Biochemist: Which surface does this nanobody cover on its target, an SCP2 domain-containing protein from Bacillales?

The target is: MGNPLNALSLDEIWAKIGQELEAKPEPIQDEHIRYEFIIDEKGEVTRWQLLLDKGRAEIFPGIAGEPACTLELSGKHFRKLLTGDLNSMAAFMTGKLKVFGNVGFALKLENLLKEYQFTG

The starting binder is: QVQLVESGGGLVQAGGSLRLSCAASGFSSSNAILAWYRQAPGKEREWVAAIFIATGTTRYADSVKGRFTISRDNAKNTVYLQMNSLKPEDTAVYYCNVLQKDSSGRVYEYWGQGTQVTVSA

This is the structural model for those sequences.
């Protein structure tokens, strides 16, 4: 059985992320950080930003502000990251996850994502 | 308790070399990335080099690739940064860093105090 997010487009996945973050603000109550994602979906590259600010989340297609870090990965690895099936440290060291800016923030992101169920 | 102590910083002329050391203790060895960061005055802290303890795999920021080498002494539990062909723009406080997963799979980050490197023209 493949990743459950494989049936969704990136737009649908980001809508799901927004819904889950809005429904459960507690894990992001202490966050003040902007993430950027560059996602290669079968050769089509898109850019997204996620702003977490004291229990609130905003999702931006494209560039909206200066990010603390940028994560560059395939659509396949992005889906695995969201479902807890990507080891971010190993992915960084093997090049499956490229990081610009603060590497620590990028690799700790999986801690936050484990608080959510984006599959369902 | 993870503890990181950097040493080896100093003043050097452009074109010169320095070797930084990070004495590391209290971390689990197999699921850790040891890294060097640097922060120049008025700038954000930036990643420089990393080594994955489990495999010995290394990675470098583009700005230092070919000039800097990260390595580890397994016997002394020490990580080094050999810095060659130094430039004034390498002037910064250099920090040792550990990213470590615990048994639950959570990622934790630890920092040293930093060591100053100054490269004069």
């Amino acid at each position: 059985m493949g990743n459950p997010l494989n049936a969704l487009s990136l737009d649908e996945i980001w809508a799901k992320i927004g819904q889950e973050l809005e429904a459960k603000p507690e894990p992001i109550q202490d966050e003040h950080i902007r993430y950027e994602f560059i996602i290669d979906e079968k050769g089509e590259v898109t850019r997204w930003q996620l702003l977490l600010d004291k229990g609130r989340a905003e999702i931006f297609p494209g560039i909206a502000g200066e990010p603390a870090c940028t994560l560059e990965l395939s659509g396949k690895h992005f889906r695995k990251l969201l479902t807890g099936d990507l080891n971010s440290m190993a992915a960084f060291m093997t090049g499956k996850l490229k990081v610009f800016g603060n590497v620590g923030f990028a690799l700790k992101l999986e801690n936050l994502l484990k608080e959510y169920q984006f599959t369902g | 308790q993870v503890q990181l102590v950097e040493s080896g910083g100093g003043l050097v002329q452009a074109g010169g070399s320095l070797r930084l050391s990070c004495a590391a203790s209290g971390f689990s060895s197999s699921n850790a990335i040891l890294a060097w960061y640097r922060q120049a005055p008025g700038k954000e802290r930036e990643w420089v080099a990393a080594i994955f303890i489990a495999t010995g795999t290394t990675r470098y920021a583009d700005s230092v690739k070919g000039r800097f080498t990260i390595s580890r002494d397994n016997a002394k539990n020490t990580v080094y940064l050999q810095m060659n062909s130094l430039k004034p723009e390498d002037t910064a406080v250099y920090y040792c860093n550990v990213l470590q997963k615990d048994s639950s799979g959570r990622v934790y980050e630890y920092w040293g105090q930093g060591t100053q490197v100054t490269v004069s023209a």

Structural biologist: A largely helical patch, with hydrophobic target residues Met89, Phe92, Met93, Val103 and Leu107 beside charged Lys108 and Glu110. All structures and binding outcomes here are computed, not measured. Numbering is sequential along each chain, without an antibody scheme.

Biochemist: Does the binder bind better with Arg106Leu and Glu109Leu?

Structural biologist: No, predicted binding is far worse. These CDR3 residues start out in salt bridges with target Glu115 and Lys108, respectively. Leucine can form neither, but the variant has no reliable pose to show which mutation matters.

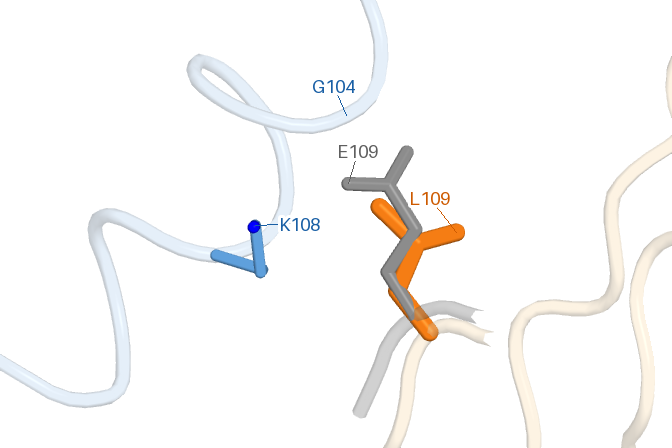
Glu109Leu overlaid on the earlier pose near target Gly104 and Lys108, with the old side chain gray, the new orange and target residues blue. The close-ups each come from a single predicted structure, whose polar contacts are dashed; the text goes by what most predictions agree on, which may be fewer bonds.

Biochemist: True or false: Arg59Lys with Lys101Tyr makes a weaker binder.

Structural biologist: True, far weaker in the prediction, with no dependable placement. Arg59 in CDR2 originally rests on target Met93, while Lys101 in CDR3 bonds to target Asn87 and Glu110. Tyrosine lacks the charge for that glutamate, which may contribute.

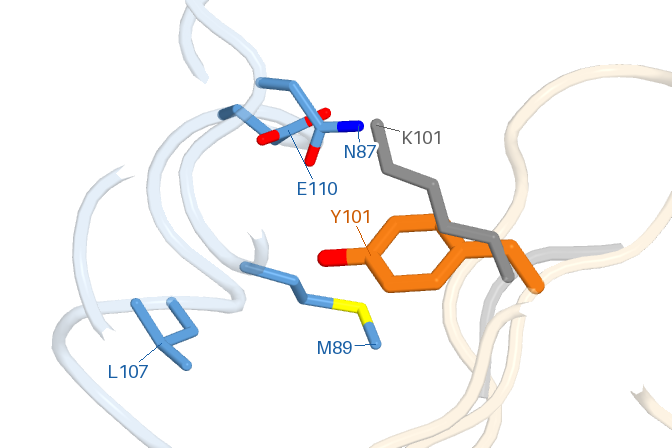
Lys101Tyr overlaid on the earlier pose near target Asn87 and Glu110.

Biochemist: Do Ile33Met and Arg59Asn gain affinity?

Structural biologist: No, predicted affinity is about unchanged, though the binder shifts. Residue 33 in CDR1 trades target Met89 and Met93 for Val103 and Leu107. Residue 59 leaves target Met93 for Val103 and the Gly101 backbone, and framework Tyr37 and Trp47 change partners too. The starting design stays.

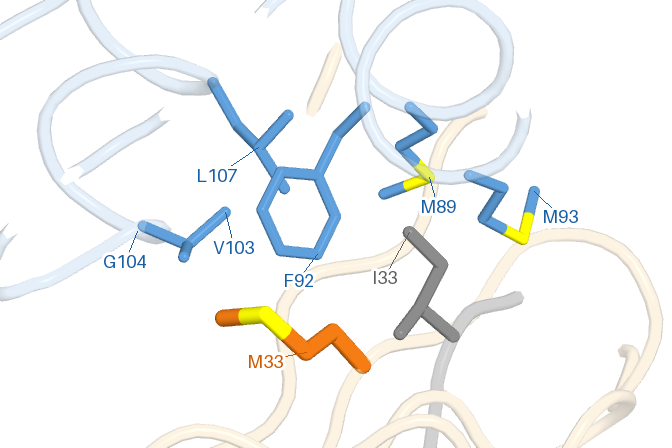
Ile33Met among target Met89, Met93, Val103 and Leu107.

Biochemist: Suppose Thr58Ser and Glu109Gln are present. Is it a poorer binder?

Structural biologist: Yes, it is modelled as far poorer, and its position is uncertain. Thr58 in CDR2 only grazes target Met93, and glutamine cannot keep the salt bridge to target Lys108. That pairing may matter in this starting pose.

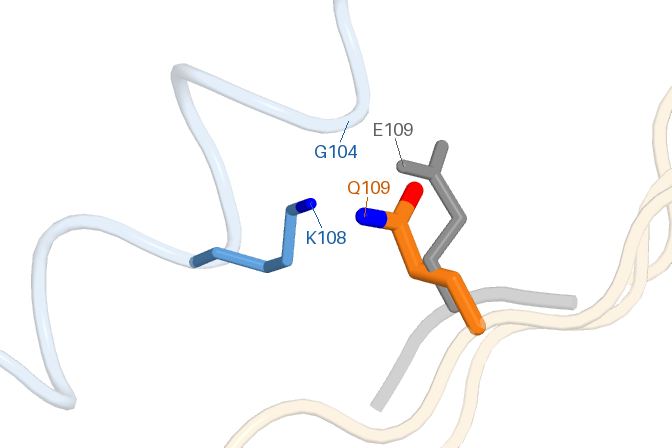
Glu109Gln overlaid on the earlier pose near target Gly104 and Lys108.

Biochemist: Would Lys101His with Glu109Ser be a step backward?

Structural biologist: Yes, computed binding worsens greatly, without a trustworthy pose. Mostly neutral histidine and short serine probably cannot replace the CDR3 salt bridges to target Glu110 and Lys108.

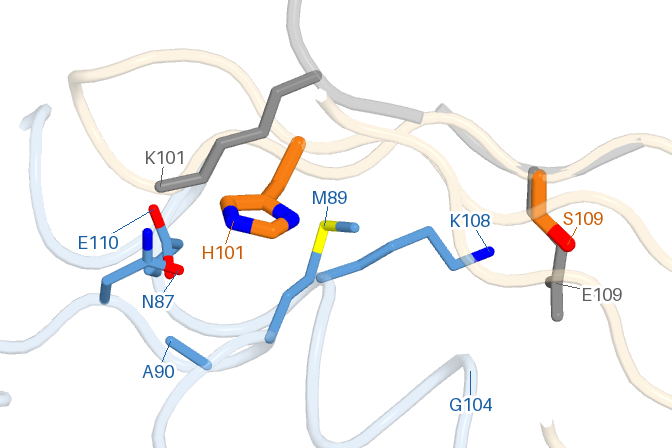
Lys101His and Glu109Ser overlaid on the earlier pose near target Lys108 and Glu110.

Biochemist: Would I regret ordering Phe52Asn, Arg59Asp and Gly105Lys together?

Structural biologist: Probably; expected binding is far worse, with no clear placement. Binder Phe52 and Arg59 both lie against target Met93, and short polar replacements may cover it poorly. Gly105 in CDR3, whose backbone bonds to target Lys114, changes too, so the blame can't be assigned.

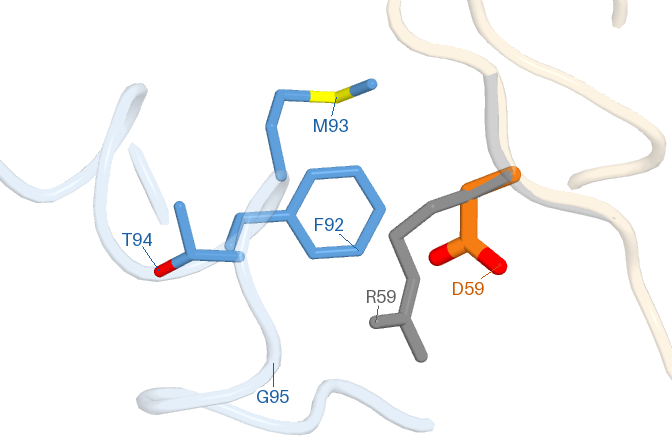
Arg59Asp overlaid on the earlier pose near target Phe92 and Met93.

Biochemist: Does it bind better with Ile51Tyr, Thr58Ser and Leu99Gln?

Structural biologist: No, the prediction is far worse and the pose unresolved. The CDR2 pair only brushes target Met93, whereas Leu99 in CDR3 covers target Gly104 and Leu107. A polar amide may suit that greasy spot badly.

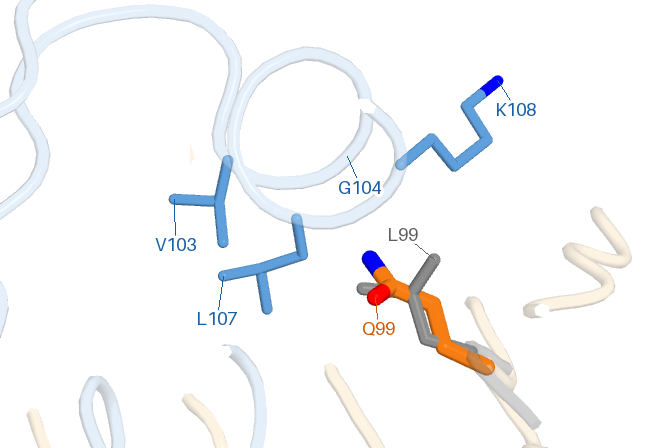
Leu99Gln overlaid on the earlier pose near target Gly104 and Leu107.

Biochemist: True or false: Ile33Ser with Glu109Val weakens binding.

Structural biologist: True, predicted binding falls sharply, and no convincing complex emerges. Serine offers target Met89 and Met93 less hydrophobic surface than isoleucine, and valine has no charge for target Lys108. Either could hurt.

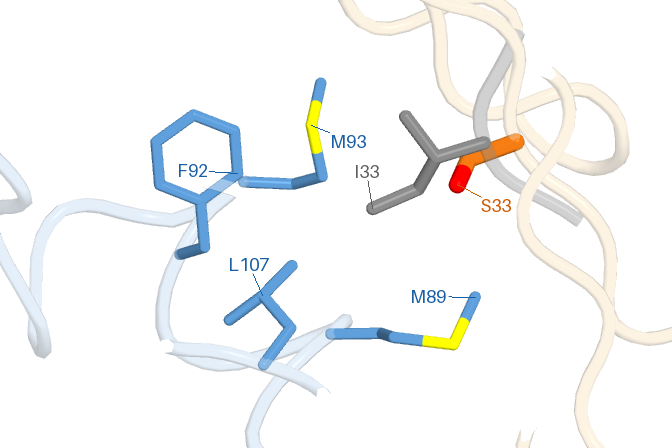
Ile33Ser overlaid on the earlier pose near target Met89 and Met93.

Biochemist: Are Asn31Arg and Leu99Gly a gain-of-affinity pair?

Structural biologist: No, computed affinity drops steeply, and the new contacts are uncertain. Asn31 in CDR1 hardly reaches target Met89. Glycine removes the side chain covering target Gly104 and Leu107, a plausible cause.

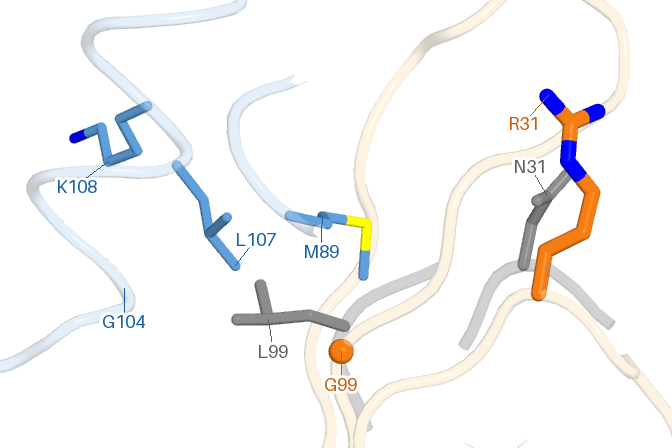
Leu99Gly and Asn31Arg with target Met89, Gly104 and Leu107.

Biochemist: Suppose it carries Phe52Leu and Arg106Glu. Does it become a poorer binder?

Structural biologist: No, a better one by prediction, and this becomes the best design so far. Leu52 keeps the contact with target Met93, while Glu106 gives up the salt bridge to target Glu115 and only skims Asn111. Binder Tyr37 moves its hydrogen bond from the target's Gly104 backbone to Val103, binder Trp47 bonds to the target's Val99 backbone, and binder Ala50 meets target Phe92. This reseating may outweigh lost bonds to target Asn87 and Lys114.

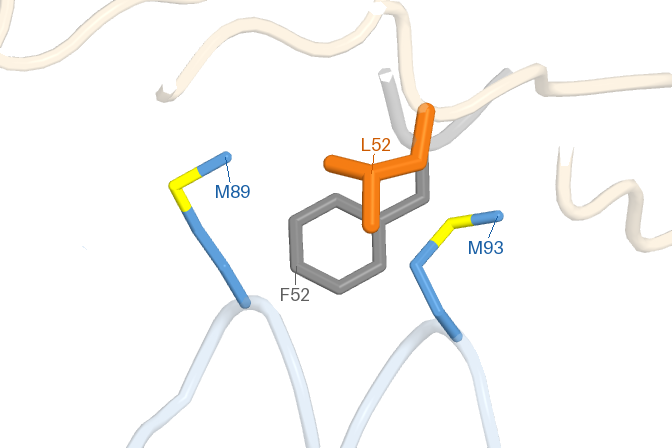
Phe52Leu beside target Met89 and Met93.

Biochemist: Would adding Arg59Ser and Val107Trp be a step backward?

Structural biologist: No, predicted binding stands about still, so neither is kept. Serine loses the hydrogen bonds Arg59 now makes to the target backbone at Phe92 and Leu97. In CDR3, tryptophan keeps valine's contacts with target Leu107 and Lys108 and adds Met89, perhaps compensating.

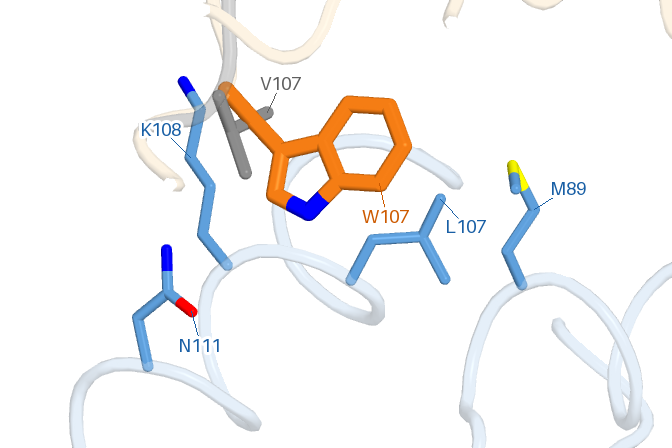
Val107Trp beside target Met89, Leu107 and Lys108.

Biochemist: Is Arg59Phe with Gly105Leu an order I'd regret?

Structural biologist: Probably; modelled binding is far worse, without a credible pose. Phenylalanine cannot make arginine's bonds to the target backbone. Leucine may also strain the loop where the binder's Gly105 backbone now bonds to target Asn111.

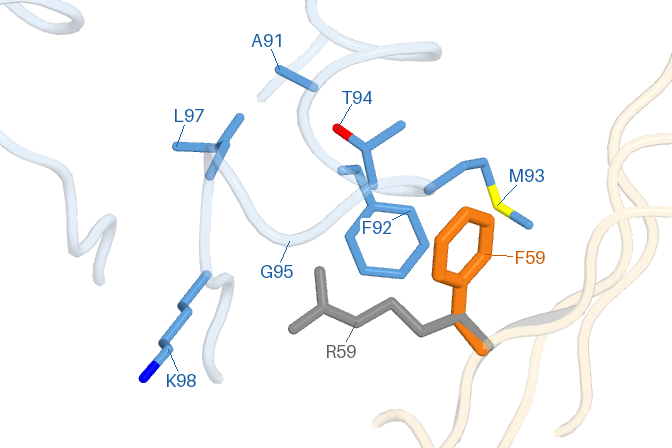
Arg59Phe overlaid on the earlier pose near target Phe92, Met93 and Leu97.

Biochemist: Is binding better with Ile33Phe and Glu109Leu?

Structural biologist: No, it is predicted to be far worse, with the placement in doubt. Binder Glu109 now only grazes target Asn102 and Gly104, so a lost salt bridge isn't the explanation. A rigid ring might crowd target Met89 and Met93, or leucine might suit the polar edge poorly.

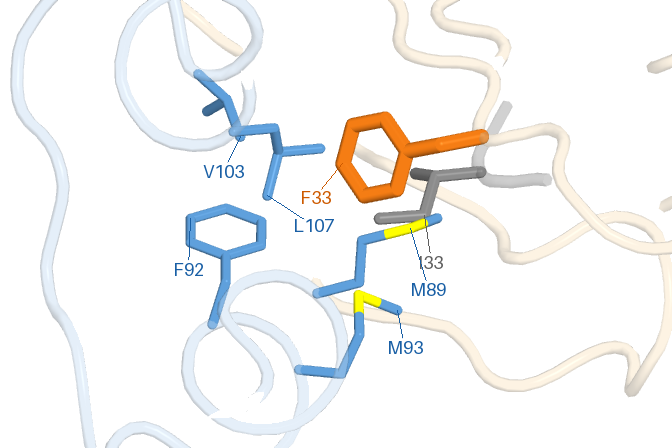
Ile33Phe among target Met89, Phe92 and Met93.

Biochemist: True or false: Ile33Met with Lys101Arg makes it weaker.

Structural biologist: False, it is computed to bind more strongly, and both mutations carry forward. Flexible Met33 keeps target Met89 and Met93 and adds Phe92 and Val103. Arg101 retains the salt bridge to target Glu110, trades Met89 for Leu107 and hydrogen-bonds to Asn111, though it nears the target's positive Lys114. Either mutation could supply the gain.

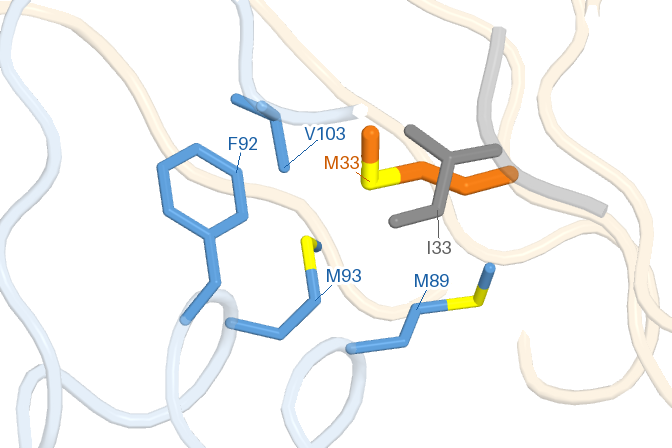
Ile33Met among target Met89, Phe92, Met93 and Val103.

Biochemist: Do Met33Leu and Glu109Asp raise affinity?

Structural biologist: No, expected affinity barely moves, and neither is kept. Leucine preserves most of methionine's packing but misses target Val103. Residue 109 swaps its current hydrogen bond to target Asn102 for a salt bridge to Lys108, possibly an even trade.

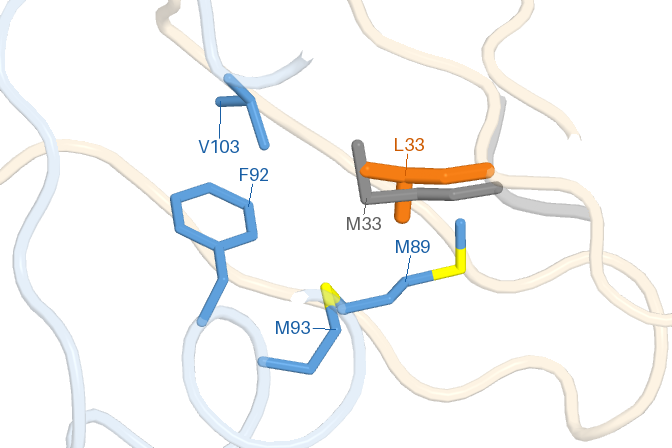
Met33Leu among target Met89, Phe92, Met93 and Val103.

Biochemist: Suppose Leu52Lys and Arg101Lys go in. Is the binder poorer?

Structural biologist: Yes, predicted binding is poorer than for the best design so far. Lys52 still touches target Met89 and Met93, but brings a charge to hydrophobic surface. Lys101 keeps target Glu110 while losing Leu107 and Asn111, and binder Leu99 loses target Met89. Both mutations may cost something.

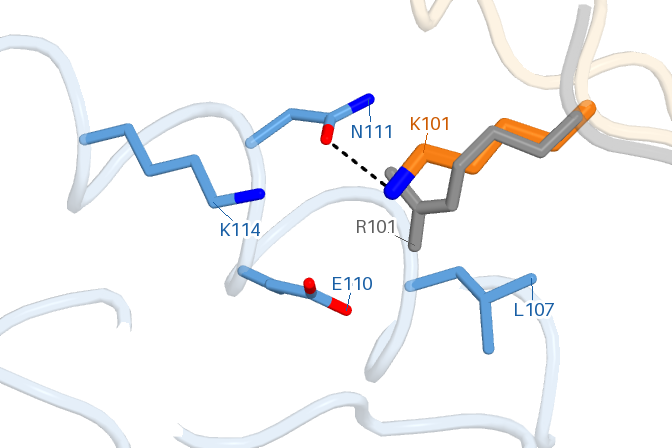
Arg101Lys near target Leu107, Glu110, Asn111 and Lys114.

Biochemist: Would Ala54Glu, Thr57Val and Glu109Gln be a step backward?

Structural biologist: No, a predicted step forward, and all three are kept. In CDR2, residue 54 still has no steady contact and residue 57 still just brushes target Met93. Gln109 hydrogen-bonds to target Asn102 as glutamate does, so here it has no salt bridge to lose. These contacts don't explain the gain.

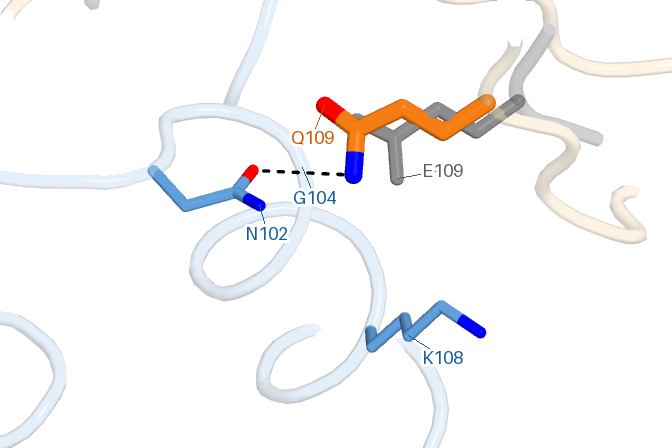
Glu109Gln near target Asn102, Gly104 and Lys108.

Biochemist: Would I regret ordering Leu99Met with Glu106Gln?

Structural biologist: Probably; computed binding is far worse. Met99 keeps target Val103 and Leu107 but loses Met89 and Gly104, and binder Arg101 slips off target Leu107. Residue 106 scarcely touches target Asn111 either way. Leucine's branched shape may fit better, though the charge change could also matter.

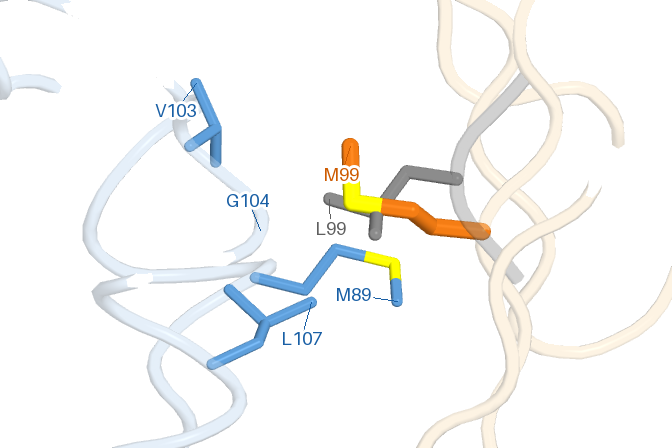
Leu99Met among target Met89, Val103, Gly104 and Leu107.

Biochemist: Which design is best overall?

Structural biologist: The one with Ile33Met, Phe52Leu, Ala54Glu, Thr57Val, Lys101Arg, Arg106Glu and Glu109Gln. It is predicted to bind far better than the start, with a confidently modelled interface.

Its sequence is: QVQLVESGGGLVQAGGSLRLSCAASGFSSSNAMLAWYRQAPGKEREWVAAILIETGVTRYADSVKGRFTISRDNAKNTVYLQMNSLKPEDTAVYYCNVLQRDSSGEVYQYWGQGTQVTVSA

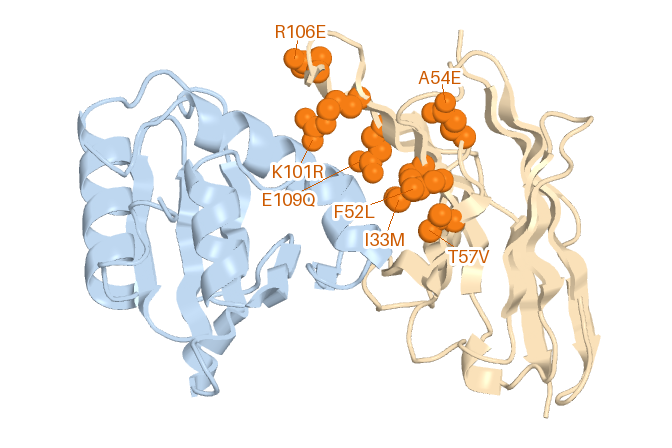
The final complex, with the target pale blue, the binder pale orange and side chains that differ from the start as orange spheres.

Biochemist: So what does this target want from a binder?

Structural biologist: The predictions favor nonaromatic hydrophobic side chains over target Met89, Phe92, Met93, Val103 and Leu107: methionine or leucine at binder position 33, and leucine at 52 and 99, flanked by Val107. Around them, they favor binder Tyr37, Trp47 and Arg59 bonding to the target backbone, Arg101 pairing with target Glu110, Gly105 bonding to target Asn111, and a polar residue at 109.

They argue against serine or phenylalanine at 33, asparagine or lysine at 52, replacing Leu99, losing the positive charge at 101, and hydrophobic residues at 109. Every variant combines mutations, so each of these preferences remains an inference.